Changing an antibody against a HicA-family toxin

Our target is an addiction module toxin of the HicA family, from Actinomycetes, possibly a single domain of it: MKPMSYRDLARRLRRAGCSIIRSSGRHEVWECPCGKHHAPVPNHGRGSVVAAGTVRSIITQLSCLPPGVVQ

We start from this antibody Fv: VH: EVQLQQSGAELVKPGASVKLSCTASGFDLEYTHIHWVKQRPEKGLEWIGRIFPNLGYIKYDPKFQDKATITADTSSNTAYLQLSSLTSEDTAVYYCAGEYDGYFPYWGQGTTLTVSS VL: DIQMTQSPASLSASVGETVTITCRASGNIYNSLAWYQQKQGKSPQLLVYNANNLADGVPSRFSGSGSGTQYSLKINSLQPEDFGSYYCQHYYFGRVTFGGGTKLEIK

In silico complex, binder last:
Amino acid sequence: MKPMSYRDLARRLRRAGCSIIRSSGRHEVWECPCGKHHAPVPNHGRGSVVAAGTVRSIITQLSCLPPGVVQ
Amino acid sequence: EVQLQQSGAELVKPGASVKLSCTASGFDLEYTHIHWVKQRPEKGLEWIGRIFPNLGYIKYDPKFQDKATITADTSSNTAYLQLSSLTSEDTAVYYCAGEYDGYFPYWGQGTTLTVSS
Amino acid sequence: DIQMTQSPASLSASVGETVTITCRASGNIYNSLAWYQQKQGKSPQLLVYNANNLADGVPSRFSGSGSGTQYSLKINSLQPEDFGSYYCQHYYFGRVTFGGGTKLEIK
Repeated sequence: MKPMSYRDLARRLRRAGCSIIRSSGRHEVWECPCGKHHAPVPNHGRGSVVAAGTVRSIITQLSCLPPGVVQ
Repeated sequence: EVQLQQSGAELVKPGASVKLSCTASGFDLEYTHIHWVKQRPEKGLEWIGRIFPNLGYIKYDPKFQDKATITADTSSNTAYLQLSSLTSEDTAVYYCAGEYDGYFPYWGQGTTLTVSS
Repeated sequence: DIQMTQSPASLSASVGETVTITCRASGNIYNSLAWYQQKQGKSPQLLVYNANNLADGVPSRFSGSGSGTQYSLKINSLQPEDFGSYYCQHYYFGRVTFGGGTKLEIK
């Protein structure tokens, strides 16, 4: 898993059917396409880097996503 | 231009089934949650369910679980709503809608279904 | 499940008046609320998303506000084209709930 910009992560999550269901300041909650799983995603600006460990954690929590959909 | 074009009005008898269609243009339906909404006169808007066509995830309001079947055909960029065992309670306008982050910026024009003896 | 109670069910007003429509949720919905306008014989049209963000092309006389369980749509200086029905909508865990609607009629 590689680090990526928030913009790239968000684009990949949306293409996988994920949606922002709650947003407050720099804290977003995303939901998987099945509607059953959520993950917090930091948003420090479109170009901000999301560390590889954080990307991995987000994908793990959005557990209905097939392998490689975000990668 | 983004559009959702729905199939034409239907007049059907009780007990029959009907399949309504919703065709997207200007965007790829495969990567969009498509929702179906029922509107009876004086009853407002009722959510039926949704599909994410790429992964095949479907969710229904429990009220419609045994009434409605939502499908999609990504090759024709079309979503479908099938309604079974029709009764007069199914007489309504049915909308399809495209989702973004839980809200609906895009709506079809609606299909009127009349269930009458 | 979250239930949405929209009030009033109907409202009569004159051009130039300011009106407010409300939605109450049965639990905290964290600003996950949209407002729609539906003119007679037409499909709904998005006005407001995330409680207070105006959709593209919507006149600034429309505004959304609220937090927690109570949300409002305000229409300043009503215009003839504003008469119709209004609905709030919430999304939660893959489910969608609409308010019961408000019919806004010319007095």

Numbering runs sequentially along each chain, without an antibody scheme. The site takes in the target's helical residues Arg14 to Ala16, Gly17 just beyond them, strand residues Ser19 to Ser23, Glu31 and His38, and loop residues around Pro33 and Cys64. At the start, heavy-chain CDR-H1 and CDR-H2 cover the helix end and the loops, CDR-H3 meets Arg14, Ser19 and Ile20, and the light chain faces Ile21, Arg22, Glu31 and His38.

Every structure and outcome here comes from computation, with nothing measured at the bench. Each variant is built on the best so far, which we call the working design, and is compared with it.

1. Heavy-chain Y31S + light-chain Y30T + light-chain F93Y is expected to make little difference. The shorter heavy-chain Ser31 and light-chain Thr30 only graze the target's Arg15 and Arg22, where the tyrosines rested. Light-chain Tyr93 gives up a backbone hydrogen bond to the target's Glu31, but bonds to His38 and lies against Lys36. Gains and losses may cancel, and we keep the starting design.

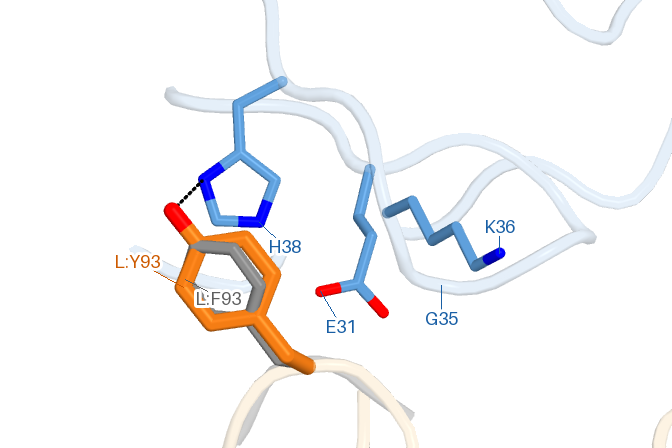
Light-chain F93Y near the target's Glu31, Lys36 and His38, with the old side chain gray, the new one orange and target residues blue. These views use one predicted model apiece and draw its polar contacts as dashes; some don't hold up in repeat predictions, and the text doesn't count them.

2. Heavy-chain Y57N, in CDR-H2, is expected to hurt badly. Tyr57 lies across the target's Pro33, Cys34 and Cys64 and hydrogen-bonds to the Cys64 backbone. With asparagine, the prediction cannot place the antibody reliably. A small polar amide is probably a poor substitute for a broad ring on this largely nonpolar patch.

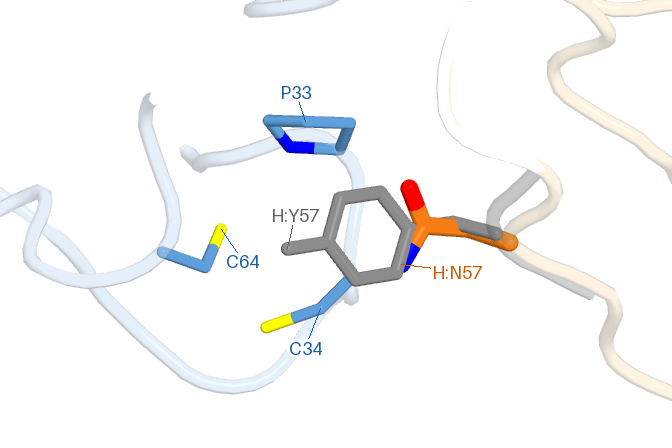
Heavy-chain Y57N with the target's Pro33, Cys34 and Cys64.

3. Next comes heavy-chain H33Y + L55G + Y57R, which is expected to hurt severely. His33 had bonded to the target's Gly17 backbone, and all three original side chains touched its Pro33. No dependable complex emerges. Losing both the leucine and the ring at 57 plausibly strips away nonpolar cover, though we cannot divide the blame.

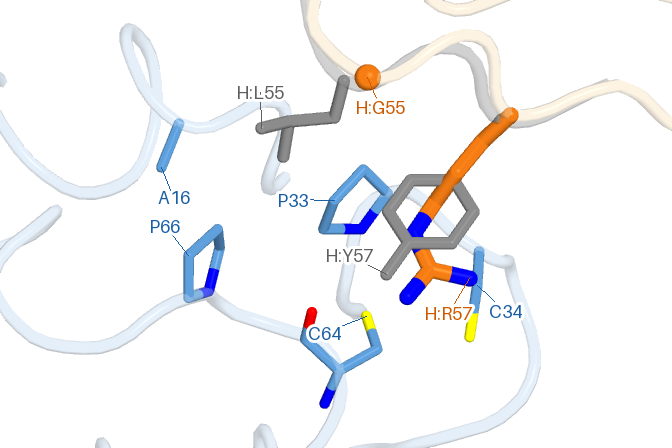
Heavy-chain Y57R and L55G, laid onto the earlier design's pose, with the target's Pro33, Cys34, Cys64 and Pro66.

4. Heavy-chain Y31E, in CDR-H1, is expected to hurt. The glutamate forms a salt bridge with the target's Arg15, replacing the tyrosine's packing. Nearby, heavy-chain His33 shifts its hydrogen bond from the target's Gly17 backbone to that of Pro33. Charge pairing looks attractive, but it may not repay the cost of taking water away from both charges.

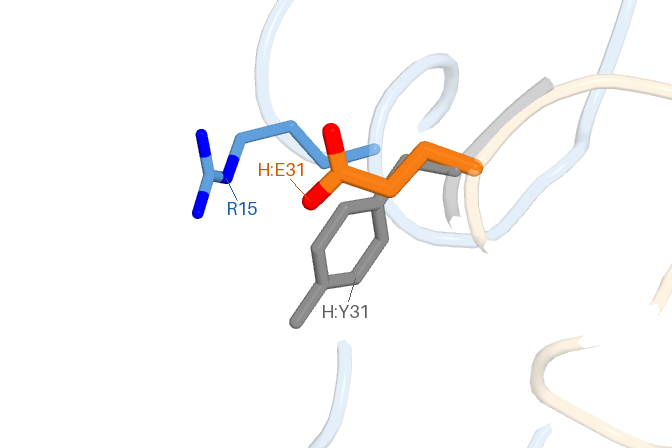
Heavy-chain Y31E beside the target's Arg15.

5. With heavy-chain G102S, in CDR-H3, the change is expected to help. Glycine made no lasting contact, whereas serine hydrogen-bonds to the target's Ile20 backbone and nestles against Ile21. Light-chain Ser32 also gains a bond to the Ile21 backbone. A small hydroxyl seems well suited to the free backbone groups of this strand. This becomes the working design.

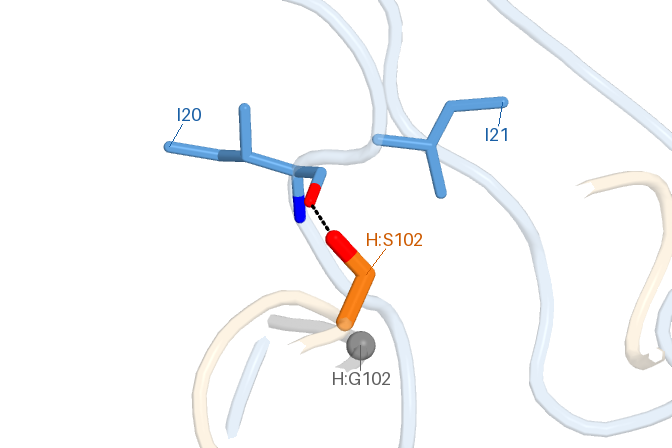
Heavy-chain G102S with the target's Ile20 and Ile21.

6. Heavy-chain S102T is expected to hurt. Threonine still touches the target's Ile21, but the bond to Ile20 is gone, as are the bonds from light-chain Ser32 to Ile21 and from light-chain Phe93 to Glu31. The extra methyl group may crowd the spot enough to misalign its neighbours. Ser102 stays.

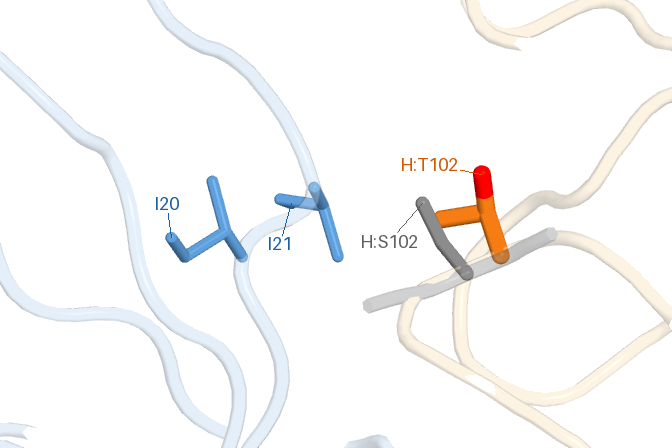
Heavy-chain S102T next to the target's Ile20 and Ile21.

7. The combination heavy-chain S102K + light-chain Y30Q + light-chain G94A is expected to hurt. Heavy-chain Lys102 forms a salt bridge with the target's Glu31, and light-chain Gln30 hydrogen-bonds to its Arg22. However, position 102 no longer bonds to the Ile20 backbone, and the light-chain backbone at 93 and 94 lets go of Glu31. The new side-chain links apparently fail to make up for these losses.

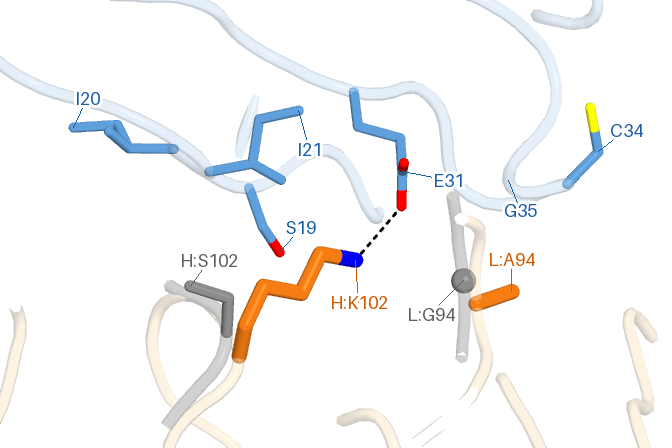
Heavy-chain S102K and light-chain G94A with the target's Ser19, Ile20, Ile21 and Glu31.

8. For heavy-chain R50K + heavy-chain F52Y + light-chain Y92K, the result is expected to hurt a great deal. Heavy-chain Lys50 drops the arginine's bond to the target's Pro33 backbone. Heavy-chain Tyr52 bonds to the Arg15 and Gly17 backbones but leaves Pro33, while light-chain 92 has no stable contact before or after. Bonds from heavy-chain Tyr57 to Cys64 and light-chain Phe93 to Glu31 also vanish. The disruption is widespread, and no single change can be held responsible.

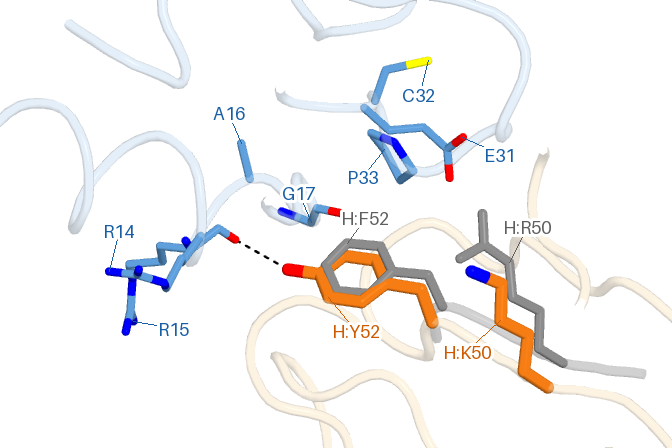
Heavy-chain F52Y and R50K with the target's Arg15, Ala16, Gly17 and Pro33.

9. Heavy-chain F52M + heavy-chain K59I + light-chain F93L is expected to hurt sharply. Heavy-chain Phe52 covered the target's Ala16, Gly17 and Pro33, but methionine reaches only Gly17. Heavy-chain Ile59, like the lysine, merely brushes the target. Light-chain Leu93 keeps its backbone bond to Glu31 and leaves Lys36 and His38. Heavy-chain His33 and Leu55 also lose their hold on Pro33 and Pro66, so thinner packing around CDR-H2 is a plausible cause.

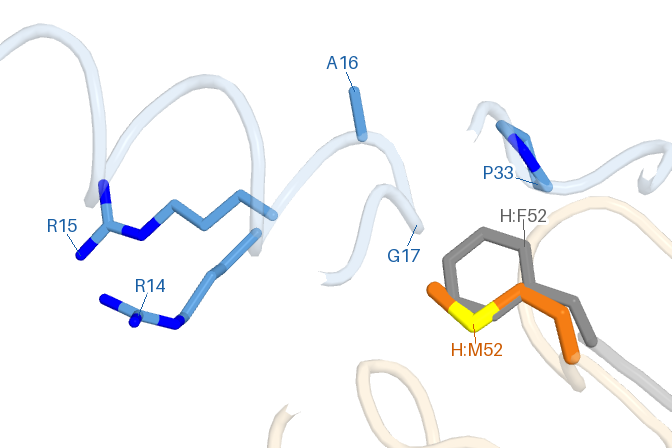
Heavy-chain F52M with the target's Ala16, Gly17 and Pro33.

10. Heavy-chain Y31R + D101T + S102F is expected to hurt heavily. No trustworthy placement results, so we reason from what was there. Threonine cannot reproduce Asp101's salt bridge to the target's Arg14, phenylalanine puts bulk where Ser102 bonded to Ile20, and arginine at 31 would face the like charge of the target's Arg15. Any of these could contribute.

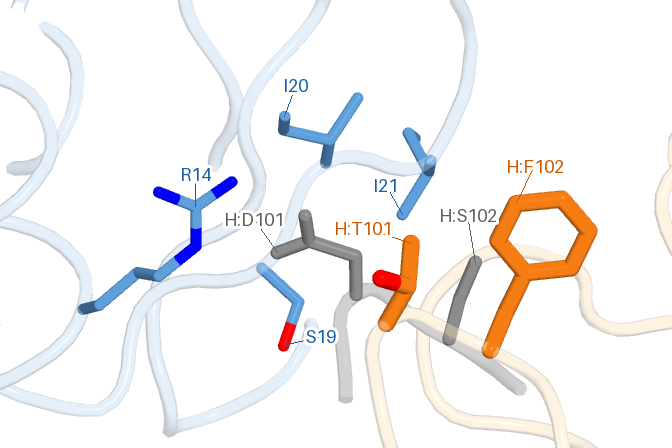
Heavy-chain S102F and D101T with the target's Arg14, Ile20 and Ile21.

11. Light-chain F93G, in CDR-L3, is expected to help. The ring's contacts with the target's Lys36 and His38 disappear, but the backbone bond to Glu31 survives. Light-chain Tyr92 now settles against Ile21 and His38, although light-chain Tyr91 releases Glu31 and heavy-chain Phe52 releases Pro33. Glycine perhaps gives the loop the room or flexibility to bring Tyr92 into play. We carry Gly93 forward alongside heavy-chain Ser102.

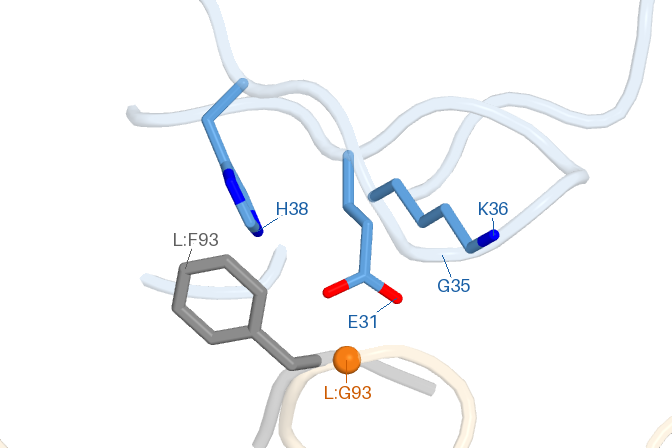
Light-chain F93G with the target's Glu31, Lys36 and His38.

12. Heavy-chain H33R + heavy-chain F52L + light-chain S32T is expected to hurt greatly. Heavy-chain Arg33 keeps the bond to the target's Gly17 and adds bonds to Ser19 and the Cys32 backbone, while heavy-chain Leu52 trades Ala16 for Pro33. Light-chain Thr32 leans on Ile21 and Arg22 but loses the Ile21 backbone bond. Heavy-chain Leu55 and Tyr57 come away from Pro66 and Cys64, which suggests that the new bonds come at the expense of the overall fit.

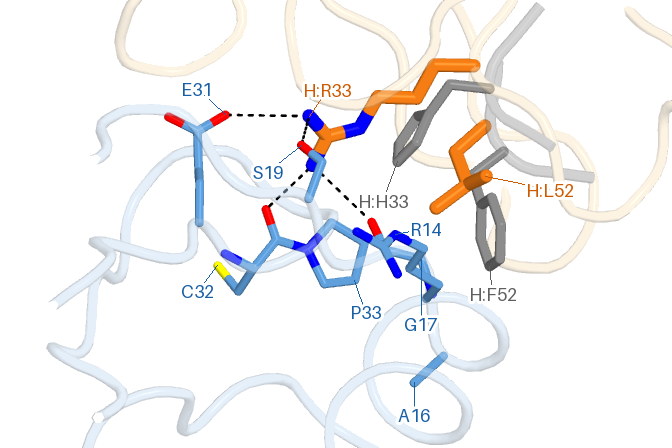
Heavy-chain H33R and F52L with the target's Gly17, Ser19, Cys32 and Pro33.

13. Then heavy-chain Y31K + Y57I + S102L is expected to hurt badly, and the prediction settles on no reliable arrangement. The original residues met the target's Arg15, its Pro33 and Cys64 patch, and its Ile20 and Ile21, respectively. Like charges near Arg15, a missing ring and a leucine that cannot make serine's bond are all possible causes.

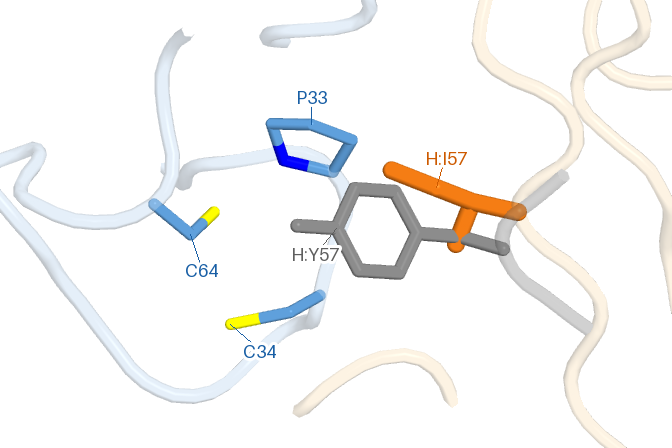
Heavy-chain Y57I with the target's Pro33, Cys34 and Cys64.

14. Heavy-chain L29V + N54R + Y57F is expected to help. Position 29 stays out of the interface. Arg54 reaches the target's Arg15 backbone, where asparagine had no regular partner. Phe57 loses the hydrogen bond to Cys64 but still lies across Pro33, Cys34 and Cys64, suggesting that the ring matters more than its hydroxyl. We cannot credit any one change, and all three join the working design.

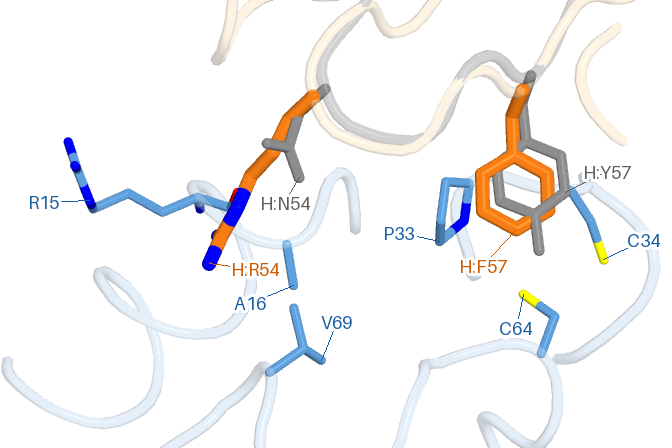
Heavy-chain Y57F and N54R with the target's Arg15, Pro33, Cys34 and Cys64.

15. Heavy-chain H33N is expected to be roughly neutral. Asparagine preserves the hydrogen bond to the target's Gly17 backbone but loses histidine's packing against Gly17 and Pro33. Heavy-chain Phe52 regains contact with Pro33, which may compensate. We retain His33.

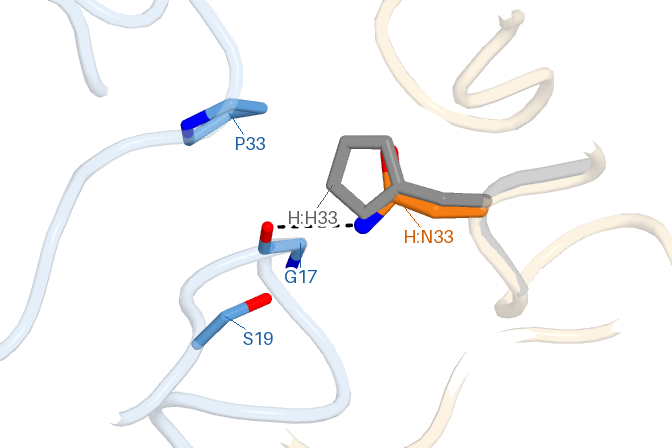
Heavy-chain H33N with the target's Gly17, Ser19 and Pro33.

16. Heavy-chain R50N is expected to leave things about as they are. Asparagine does not make the arginine's bond to the target's Pro33 backbone, but heavy-chain Lys59 takes it over. That backbone group seems able to accept either donor. Arg50 stays.

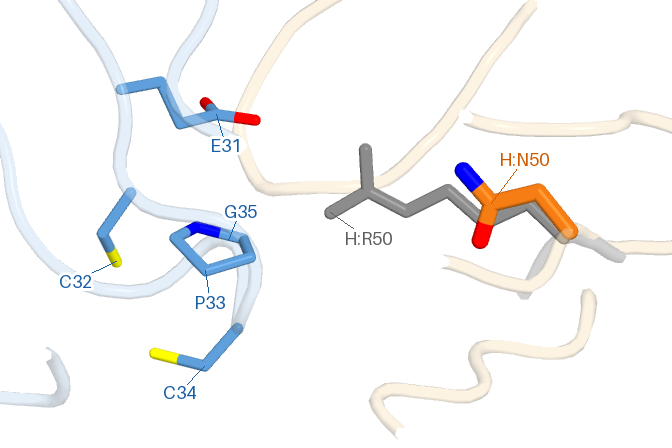
Heavy-chain R50N with the target's Cys32, Pro33 and Cys34.

The best design is therefore variant 14, carrying heavy-chain L29V + N54R + Y57F + G102S and light-chain F93G. Its interface is modelled with confidence, and its predicted binding is far better than that of the start.

Here is its sequence: VH: EVQLQQSGAELVKPGASVKLSCTASGFDVEYTHIHWVKQRPEKGLEWIGRIFPRLGFIKYDPKFQDKATITADTSSNTAYLQLSSLTSEDTAVYYCAGEYDSYFPYWGQGTTLTVSS VL: DIQMTQSPASLSASVGETVTITCRASGNIYNSLAWYQQKQGKSPQLLVYNANNLADGVPSRFSGSGSGTQYSLKINSLQPEDFGSYYCQHYYGGRVTFGGGTKLEIK

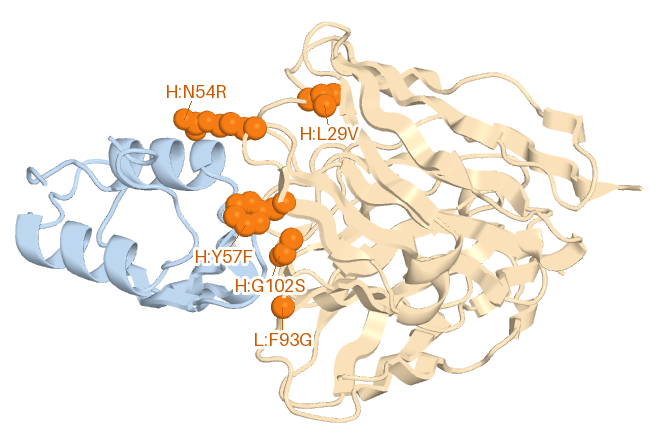
The whole final complex, with the target pale blue, the binder pale orange and side chains that differ from the start as orange spheres.

So what does this target want? The predictions favor hydrogen bonds to its exposed backbone, with close packing around them. Along the strands, that means small serines at heavy-chain 102 and light-chain 32, bonding to the target's Ile20 and Ile21. They also favor glycines at light-chain 93 and 94, whose backbone holds Glu31, with light-chain Tyr91 and Tyr92 against Ile21. Heavy-chain Asp101 and Tyr100 meet Arg14, and heavy-chain Glu99 bonds to Ser19, though none of these is tested alone.

Over the target's Pro33, Cys34 and Cys64, the predictions favor an aromatic ring at heavy-chain 57, flanked by Phe52 and Leu55. Near the helix end, heavy-chain Tyr31 rests on Arg15, and heavy-chain Arg54 reaches its backbone. Heavy-chain 33 accepts histidine or asparagine as a partner for Gly17, and heavy-chain 50 can be shortened when a neighbour supplies its bond.

They argue against anything larger than serine at heavy-chain 102, losing the ring at 57, or putting a charge at 31. Every variant that replaces heavy-chain Phe52 also fares poorly, though always with other changes. Above all, a new salt bridge or hydrogen bond is no guarantee of a predicted gain when it displaces the packing and backbone bonds already there.